# A minibinder at the surface of dCTP deaminase

A lone tyrosine stands out among the mostly charged and polar residues at this site on the target, dCTP deaminase from *Paenibacillus*. The binder has 68 residues and meets the site with two helices and nearby loops. All structures and binding outcomes here are computer predictions, not measurements.

Target sequence: MILADVDILKLIRSKELIVTEFREQNLRPNGIRVHLSNEVITYASDQVVDLRNSVEVSTIKLQIDEDQGYILKPNEFILMATKEQILTPKNIIGYLEGRSTIARLGLSIHCTSGVIDNMYGEKRSIVLEIKNTGPLSVRLYPNAPIGMLMFHQLTNDVQQAAQSQYKNQDSVQGPNLRFTNGG

Starting binder: MRRFEEKPTDAEIDEAYDLVEMPGVKPEDLTPRQKRLIAFYFGTNADGSKVSADDYSDELLAKILRGN

A model of the two together, with the target as the first chain:
């Protein structure tokens, strides 16, 4: 069951759903609008990696220039995070969709799945895997609206943390890759 | 923020993005500050340079608003 605006507001007001920096302007009929943070992570090399945990990869972390933004070139892949941090109750998962305007420019904001696993009591920003699949360079600014987060109610509370969530955090980003909204 | 003595608030930024996607908005519907914000966030030339937020035209704004 996808939560409507009244369901989302009820959960936010009861503090069962936590959304940092939430403003009612960002409430949509079936989700909430989410925004870019101010940092970009790029891979520093074309190194070969295996599909396994504990792969150390070289990355570059950049703070976006507020005046010039970040120009995402065709075929470029970056990691960002939402400005918002989210914590759902144990019977709710998220779905992240790109905005139609951004999709028409050829930008993907997730590579494999838009599903946001249950956070199992841990508030966190949503990682964005942004790929420019289109022919145009696109200028990105901090705080730009980038997507919509929908909420899907599960039939029961989850009883375990998601297995892939822990493995992905260990394998691709290396130790201590962080996205922070304030710092 | 090269053209804003007062930095835009998150609400102002959201409004600028909303206005360019809203059908039927014309330059005459905009306040001077809304015009500057739209020129700032959407005034990119083909070569990647930005138009001046203080030296834009209603023609540019009309193009941005129509180009949705």
């Amino acid at each position: 069951m996808i939560l409507a605006d009244v369901d989302i507001l009820k959960l936010i007001r009861s503090k069962e759903l936590i959304v940092t920096e939430f403003r009612e302007q960002n409430l949509r009929p079936n989700g909430i609008r989410v925004h870019l943070s101010n940092e970009v992570i790029t891979y520093a090399s074309d190194q070969v990696v295996d599909l396994r945990n504990s792969v150390e990869v070289s990355t570059i972390k950049l703070q976006i220039d507020e005046d010039q933004g970040y120009i995402l070139k065709p075929n470029e892949f970056i990691l960002m995070a939402t400005k918002e941090q989210i914590l759902t109750p144990k019977n709710i998962i998220g779905y992240l969709e790109g905005r139609s305007t951004i999709a028409r420019l050829g930008l993907s904001i997730h590579c494999t799945s838009g599903v946001i696993d249950n956070m199992y009591g841990e508030k966190r920003s949503i990682v964005l895997e942004i790929k420019n699949t289109g022919p145009l360079s696109v200028r990105l600014y901090p705080n730009a609206p980038i997507g919509m987060l929908m909420f899907h109610q599960l039939t029961n509370d989850v009883q375990q943390a998601a297995q892939s969530q822990y493995k992905n955090q260990d394998s691709v980003q290396g130790p201590n890759l962080r996205f922070t909204n304030g710092g | 923020m090269r053209r804003f003595e007062e930095k835009p608030t998150d609400a102002e930024i959201d409004e600028a993005y909303d206005l360019v996607e809203m059908p039927g908005v014309k330059p005459e519907d905009l306040t001077p500050r809304q015009k500057r914000l739209i020129a700032f966030y959407f005034g990119t030339n083909a070569d990647g340079s930005k138009v001046s937020a203080d030296d834009y035209s209603d023609e540019l704004l009309a193009k941005i608003l129509r180009g949705n």

Each variant is made from, and compared with, the best design so far, called the reference. At first, this is the starting binder.

## The N-terminal loop and the charged contacts

Does K7E undermine what the reference already does well against the target? Yes, predicted binding falls sharply. In the binder's N-terminal loop, K7 forms a salt bridge with target E66. Glutamate puts a negative charge beside that same carboxylate, and the backbone hydrogen bonds from binder M1 to target D67 and binder D10 to target R23 disappear. Turning attraction into repulsion is the likely cause.

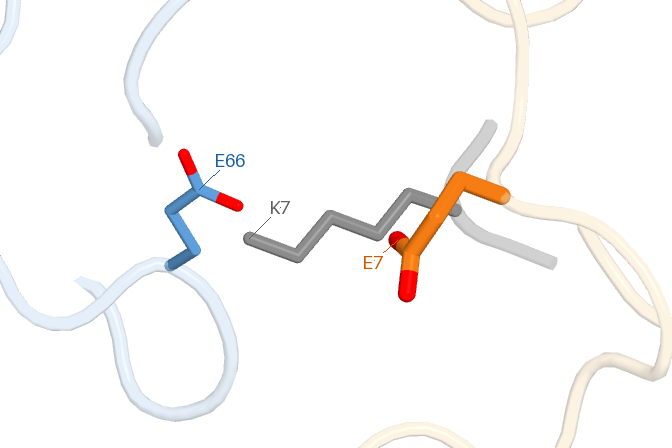
K7E beside target E66, with the old side chain in gray, the new one in orange and the target in blue. Dashes in these pictures mark polar contacts in a single prediction; some don't hold up in repeat predictions, and the text doesn't count them.

True or false: with M1Y and T44D, the binder no longer binds as well as the reference? True, it is predicted to bind far less well. Binder Y1 still rests against target E66 but lacks methionine's backbone hydrogen bond to D67. In another loop, binder D44 replaces a hydrogen bond to target R139 with a salt bridge, while binder E21 loses its hydrogen bond to target T101. A new charge pair does not guarantee a gain, and neither mutation can be blamed alone.

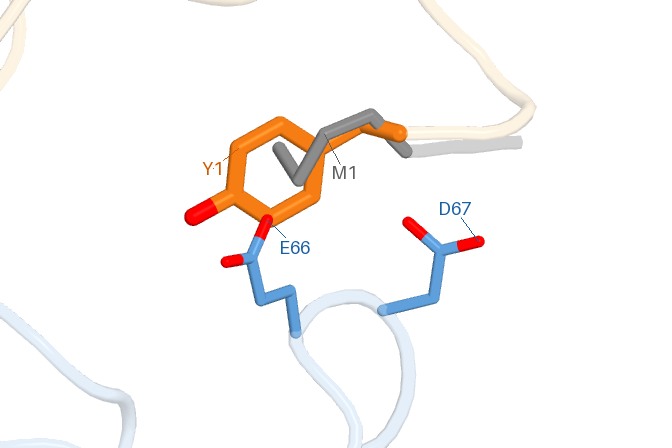
M1Y with target E66 and D67.

Does combining D10N with E21F favor or disfavor binding? It strongly disfavors predicted binding. In the reference's first helix, D10 pairs with target K83, while binder E21 pairs with target R99 and hydrogen bonds to T101. Both mutations remove a carboxylate facing a positive charge, which may explain the loss. The variant cannot be placed reliably on the target, so its contacts are unknown.

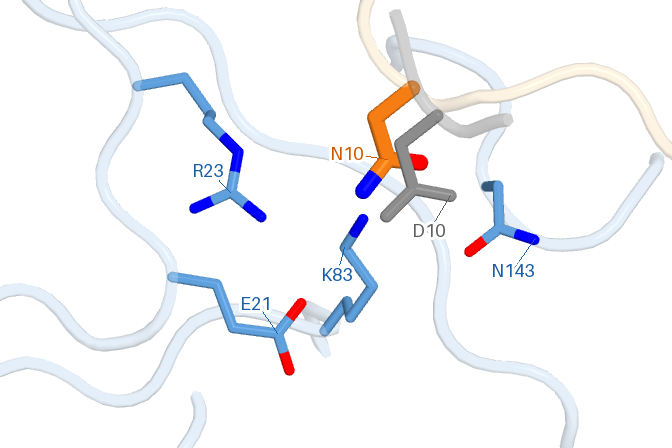
D10N among target E21, R23, K83 and N143.

Does R2K undermine the reference's hold on the target? No, it keeps pace in the prediction. Arginine and lysine both only graze target D67 from this loop position, so the swap preserves the charge and has little contact to disturb. The reference retains R2.

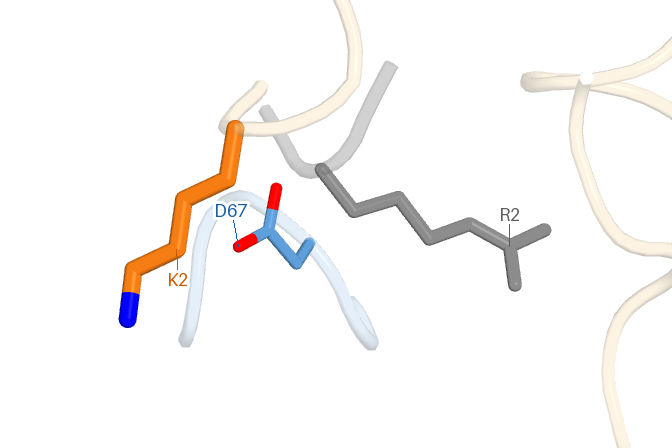
R2K near target D67.

## The helices and their flanking loops

Is it true that Y41N leaves the binder less able to bind? True, and the predicted loss is large. Y41, in the binder's second helix, lies against target Y141. With asparagine, no dependable bound arrangement emerges. A short, polar amide probably cannot replace the broad packing surface of an aromatic ring.

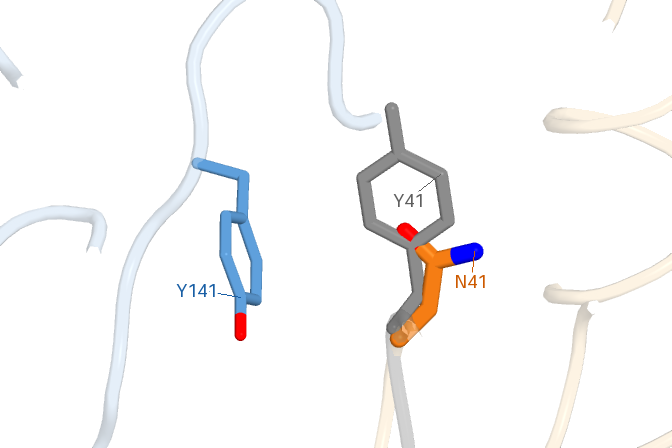
Y41N beside target Y141.

Do A11P and Y17D together help or hinder binding? They are predicted to hinder it greatly. In the reference's first helix, A11 only brushes target R23 and Q25, whereas Y17 covers target A144 and P145. Proline can disrupt a helix, and aspartate is a poor match for a nonpolar patch. Either could be responsible, and the variant's placement is too uncertain to say more.

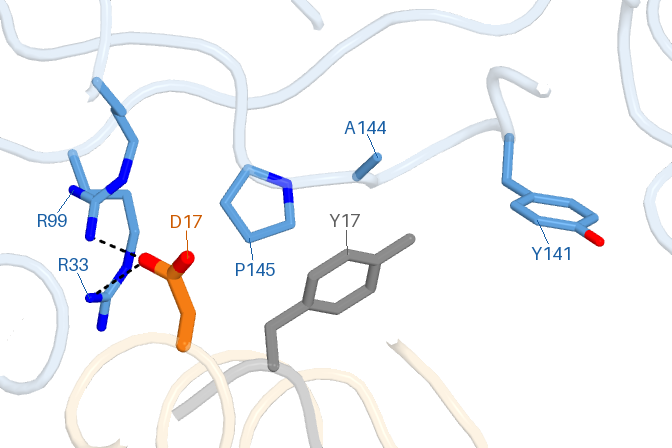
Y17D with target R33, R99, Y141, A144 and P145.

Does R2Y weaken what the reference achieves? No, modelled binding stays about level. Like arginine, tyrosine makes only glancing contact with target D67. Binder M1 loses its backbone hydrogen bond to D67, suggesting that neither this bond nor the charge at position 2 is essential. The mutation is not kept.

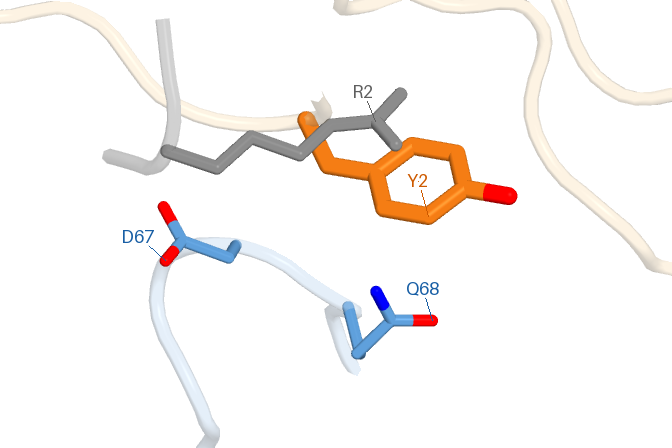
R2Y near target D67 and Q68, with the old binder laid onto the new pose.

True or false: D10E binds less well than the reference? False, it is expected to bind about as well. The longer side chain keeps the salt bridge to target K83, adds one to R23, lies against R23 and H35, and hydrogen bonds to H35. However, its charge now sits near target E84 as well as target E21. Repulsion may offset the added contacts, and the reference stays unchanged.

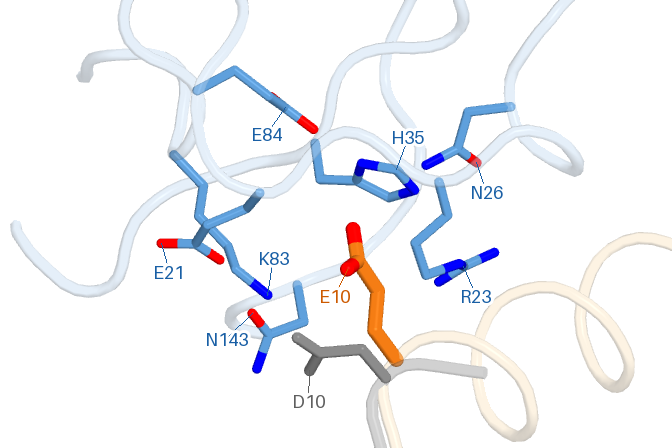
D10E among target E21, R23, N26, H35, K83, E84 and N143.

Does the pair Y41F and K50A favor or disfavor binding? It disfavors it in the prediction. Binder F41 still meets target Y141. In the loop, binder A50 stays against target Q68 and R139 but cannot make lysine's hydrogen bonds to Y141 and the D67 backbone. Binder M1 also loses its bond to D67. The missing polar contacts are a plausible cause, although the effect of Y41F is not separated out.

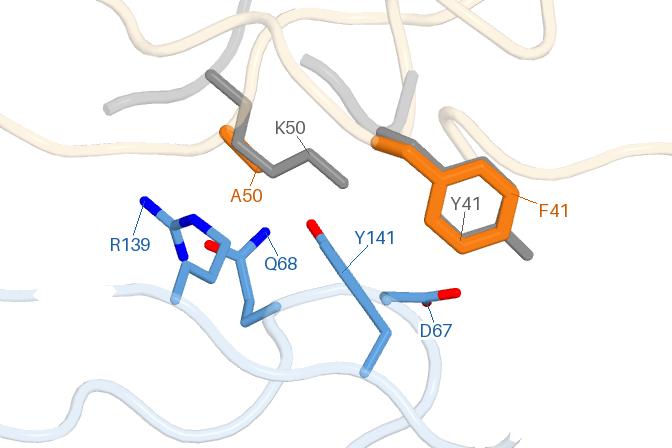
K50A and Y41F with target D67, Q68, R139 and Y141.

Does Y17L undermine the reference's fit? Yes, computed binding is far poorer. Leucine is hydrophobic, which might seem to suit target A144 and P145, yet the variant has no trustworthy position on the target. The patch appears to need something tyrosine offers beyond nonpolar character, perhaps its reach or flat face.

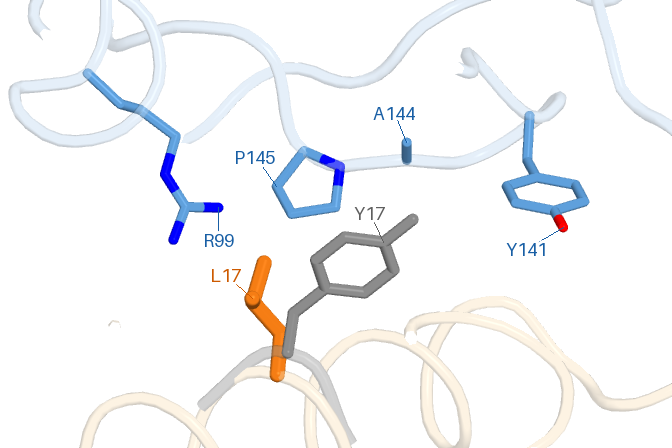
Y17L laid onto the earlier design's pose, with target R99, Y141, A144 and P145.

Is it true that Y17W falls short of the reference? True, by a wide predicted margin. Tryptophan preserves aromatic character where tyrosine meets target A144 and P145, but the modelled complex is again unreliable. Since smaller and larger replacements both fare badly, tyrosine's particular shape, and possibly its hydroxyl, seems to matter.

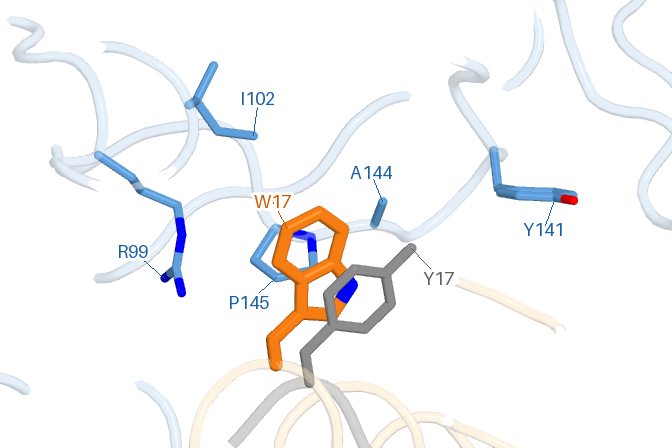
Y17W with target R99, I102, Y141, A144 and P145.

Does K50E work for or against binding? Strongly against it, according to the prediction. Binder K50 lies along target Q68 and R139 and hydrogen bonds to Y141 and the backbone of D67. Glutamate might be expected to pair with R139, but no convincing complex forms. It cannot donate hydrogen bonds as lysine does, and it may also be repelled by D67.

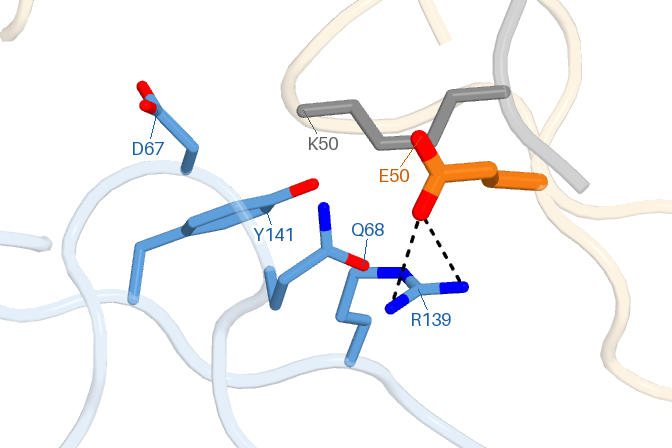
K50E among target D67, Q68, R139 and Y141.

Does F40Y undermine what the second helix does well? Yes, predicted binding drops steeply. Binder F40 nestles against target D67 and Y141, with its backbone hydrogen bonded to Y141. Tyrosine adds only a hydroxyl, so the site may have little room at the ring's tip. The variant's position is too doubtful for contacts to confirm this.

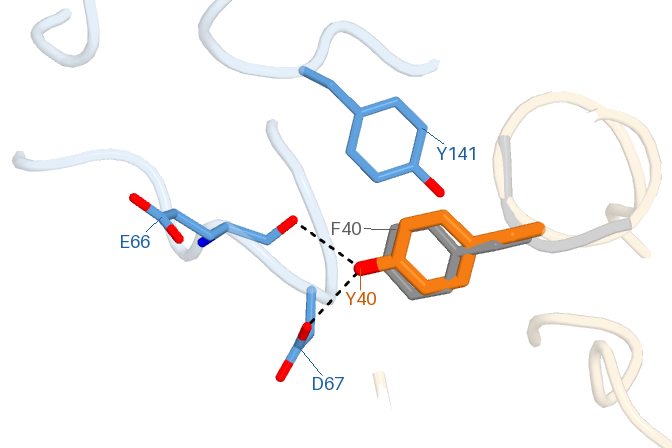
F40Y with target E66, D67 and Y141.

True or false: with D10M, the binder no longer matches the reference? False, it is predicted to bind better, and this variant becomes the reference. Methionine gives up the salt bridge to target K83 but removes a negative charge near target E21. It keeps the backbone hydrogen bond to R23 and settles against target R23, H35, K83 and N143, while binder I13 gains contact with N143. Given the level result for D10E, a long side chain without charge seems to suit this mixed-charge surface.

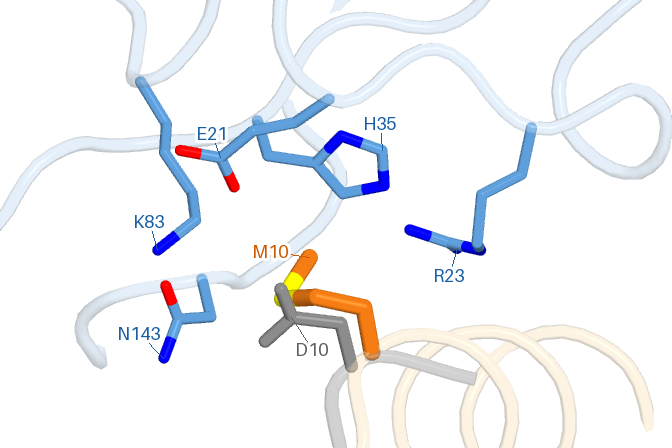
D10M among target E21, R23, H35, K83 and N143.

## Around target Q25 and the acidic E66–D67 loop

Does A11S favor or disfavor binding? It does neither appreciably in the prediction. Where alanine scarcely reaches target R23 and Q25, serine hydrogen bonds to Q25, but binder M10 loses its backbone bond to R23. The changes may cancel, or an exposed hydrogen bond may be worth little in competition with water. Serine is not carried forward.

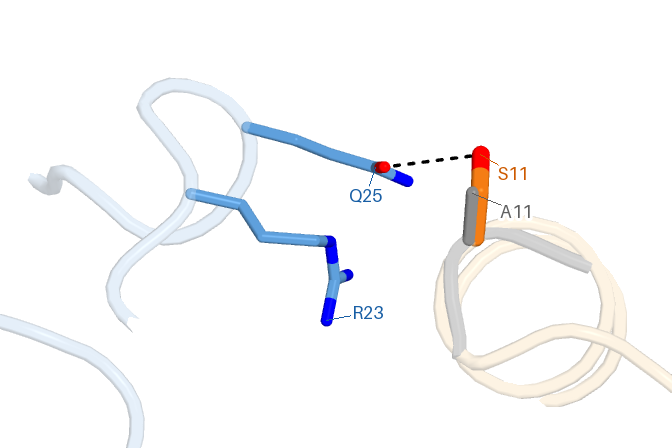
A11S beside target R23 and Q25.

With M10 in place, does F40Y undermine the reference? Yes, the predicted loss is again large. Binder Y40 hydrogen bonds to target D67 and the E66 backbone, but loses phenylalanine's packing and backbone bond with Y141. Binder D18 gains a salt bridge to target R28, while binder E21, T44 and K50 lose hydrogen bonds to target T101, R139 and D67, respectively. Accommodating the hydroxyl apparently shifts the binder at the expense of the wider interface.

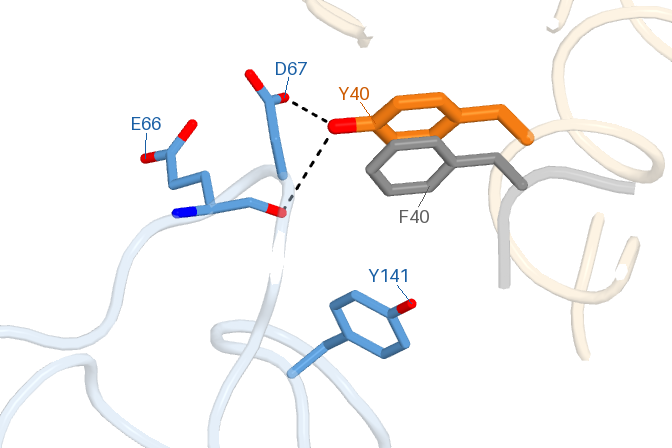
F40Y shown against target E66, D67 and Y141.

Is it true that R3E and A11E together bind less well than the reference? False, predicted binding improves, and both mutations join M10 in the new reference. Binder E11 reaches much farther than alanine, lying against target R23 and Q25 and forming a salt bridge with R23. Loop position 3 has no lasting target contact before or after. The backbones of binder M1 and R2 gain hydrogen bonds to target E66 and D67, respectively, while that of M10 loses its bond to R23. The salt bridge is an appealing explanation, but R3E could contribute by repositioning the loop.

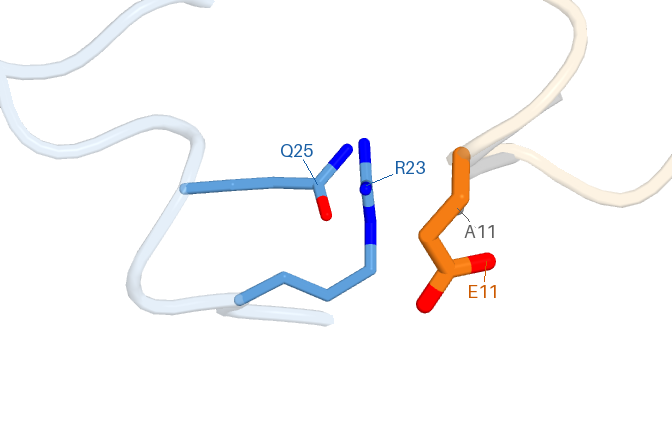
A11E beside target R23 and Q25.

Do M1Q and R2A together favor or disfavor binding? They disfavor it in the model, and neither is kept. Binder Q1 still touches target E66 but lacks methionine's backbone hydrogen bond to it, while binder A2 preserves the backbone bond to target D67. The lost bond or altered side chains beside this acidic loop may account for the decline, but the mutations' effects cannot be separated.

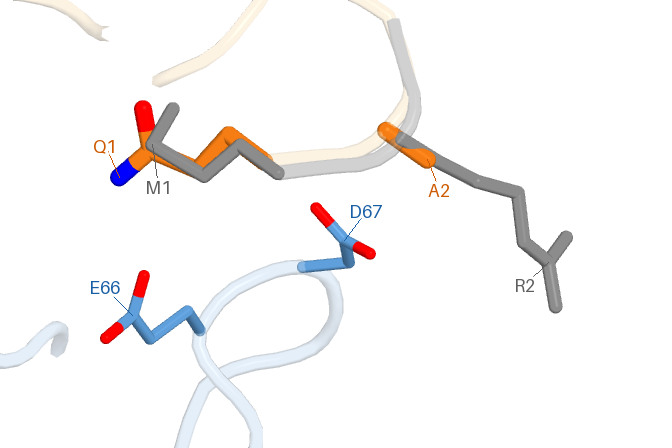
M1Q and R2A with target E66 and D67.

## The whole interface

The best design carries R3E, D10M and A11E. Its interface is modelled with confidence, and it is predicted to bind far better than the starting binder.

Final binder: MREFEEKPTMEEIDEAYDLVEMPGVKPEDLTPRQKRLIAFYFGTNADGSKVSADDYSDELLAKILRGN

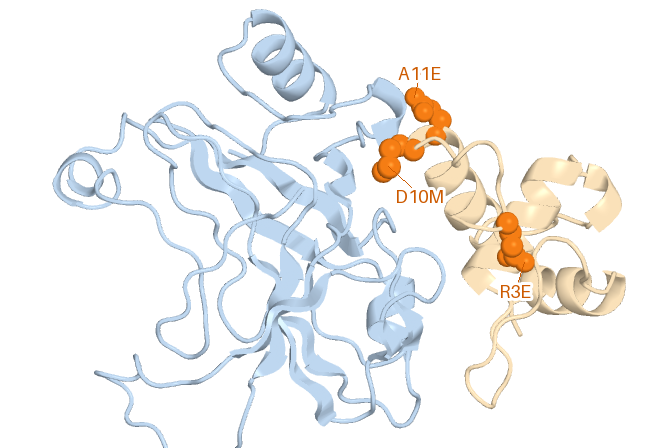
The final complex, with the target in pale blue, the binder in pale orange and the side chains that differ from the start as orange spheres.

Along the binder's first helix, the predictions favor an uncharged methionine at position 10 and tyrosine at 17, over target A144 and P145. Acidic side chains at binder positions 11, 14, 18 and 21 meet the target's arginines R23, R33 and R99, although none of these acids is tested alone.

Around target Y141, the predictions favor phenylalanine at binder position 40, an aromatic ring at 41 and a hydrogen-bonding lysine at 50. In the N-terminal loop, they favor lysine at 7 opposite target E66, while position 2 tolerates lysine or tyrosine.

The changes to avoid are charge reversal at 7 or 50, leucine or tryptophan at 17, a hydroxyl on the ring at 40 and a small polar residue at 41. In these models, an added hydrogen bond or salt bridge is not enough on its own, and has to be weighed against the packing and contacts it displaces.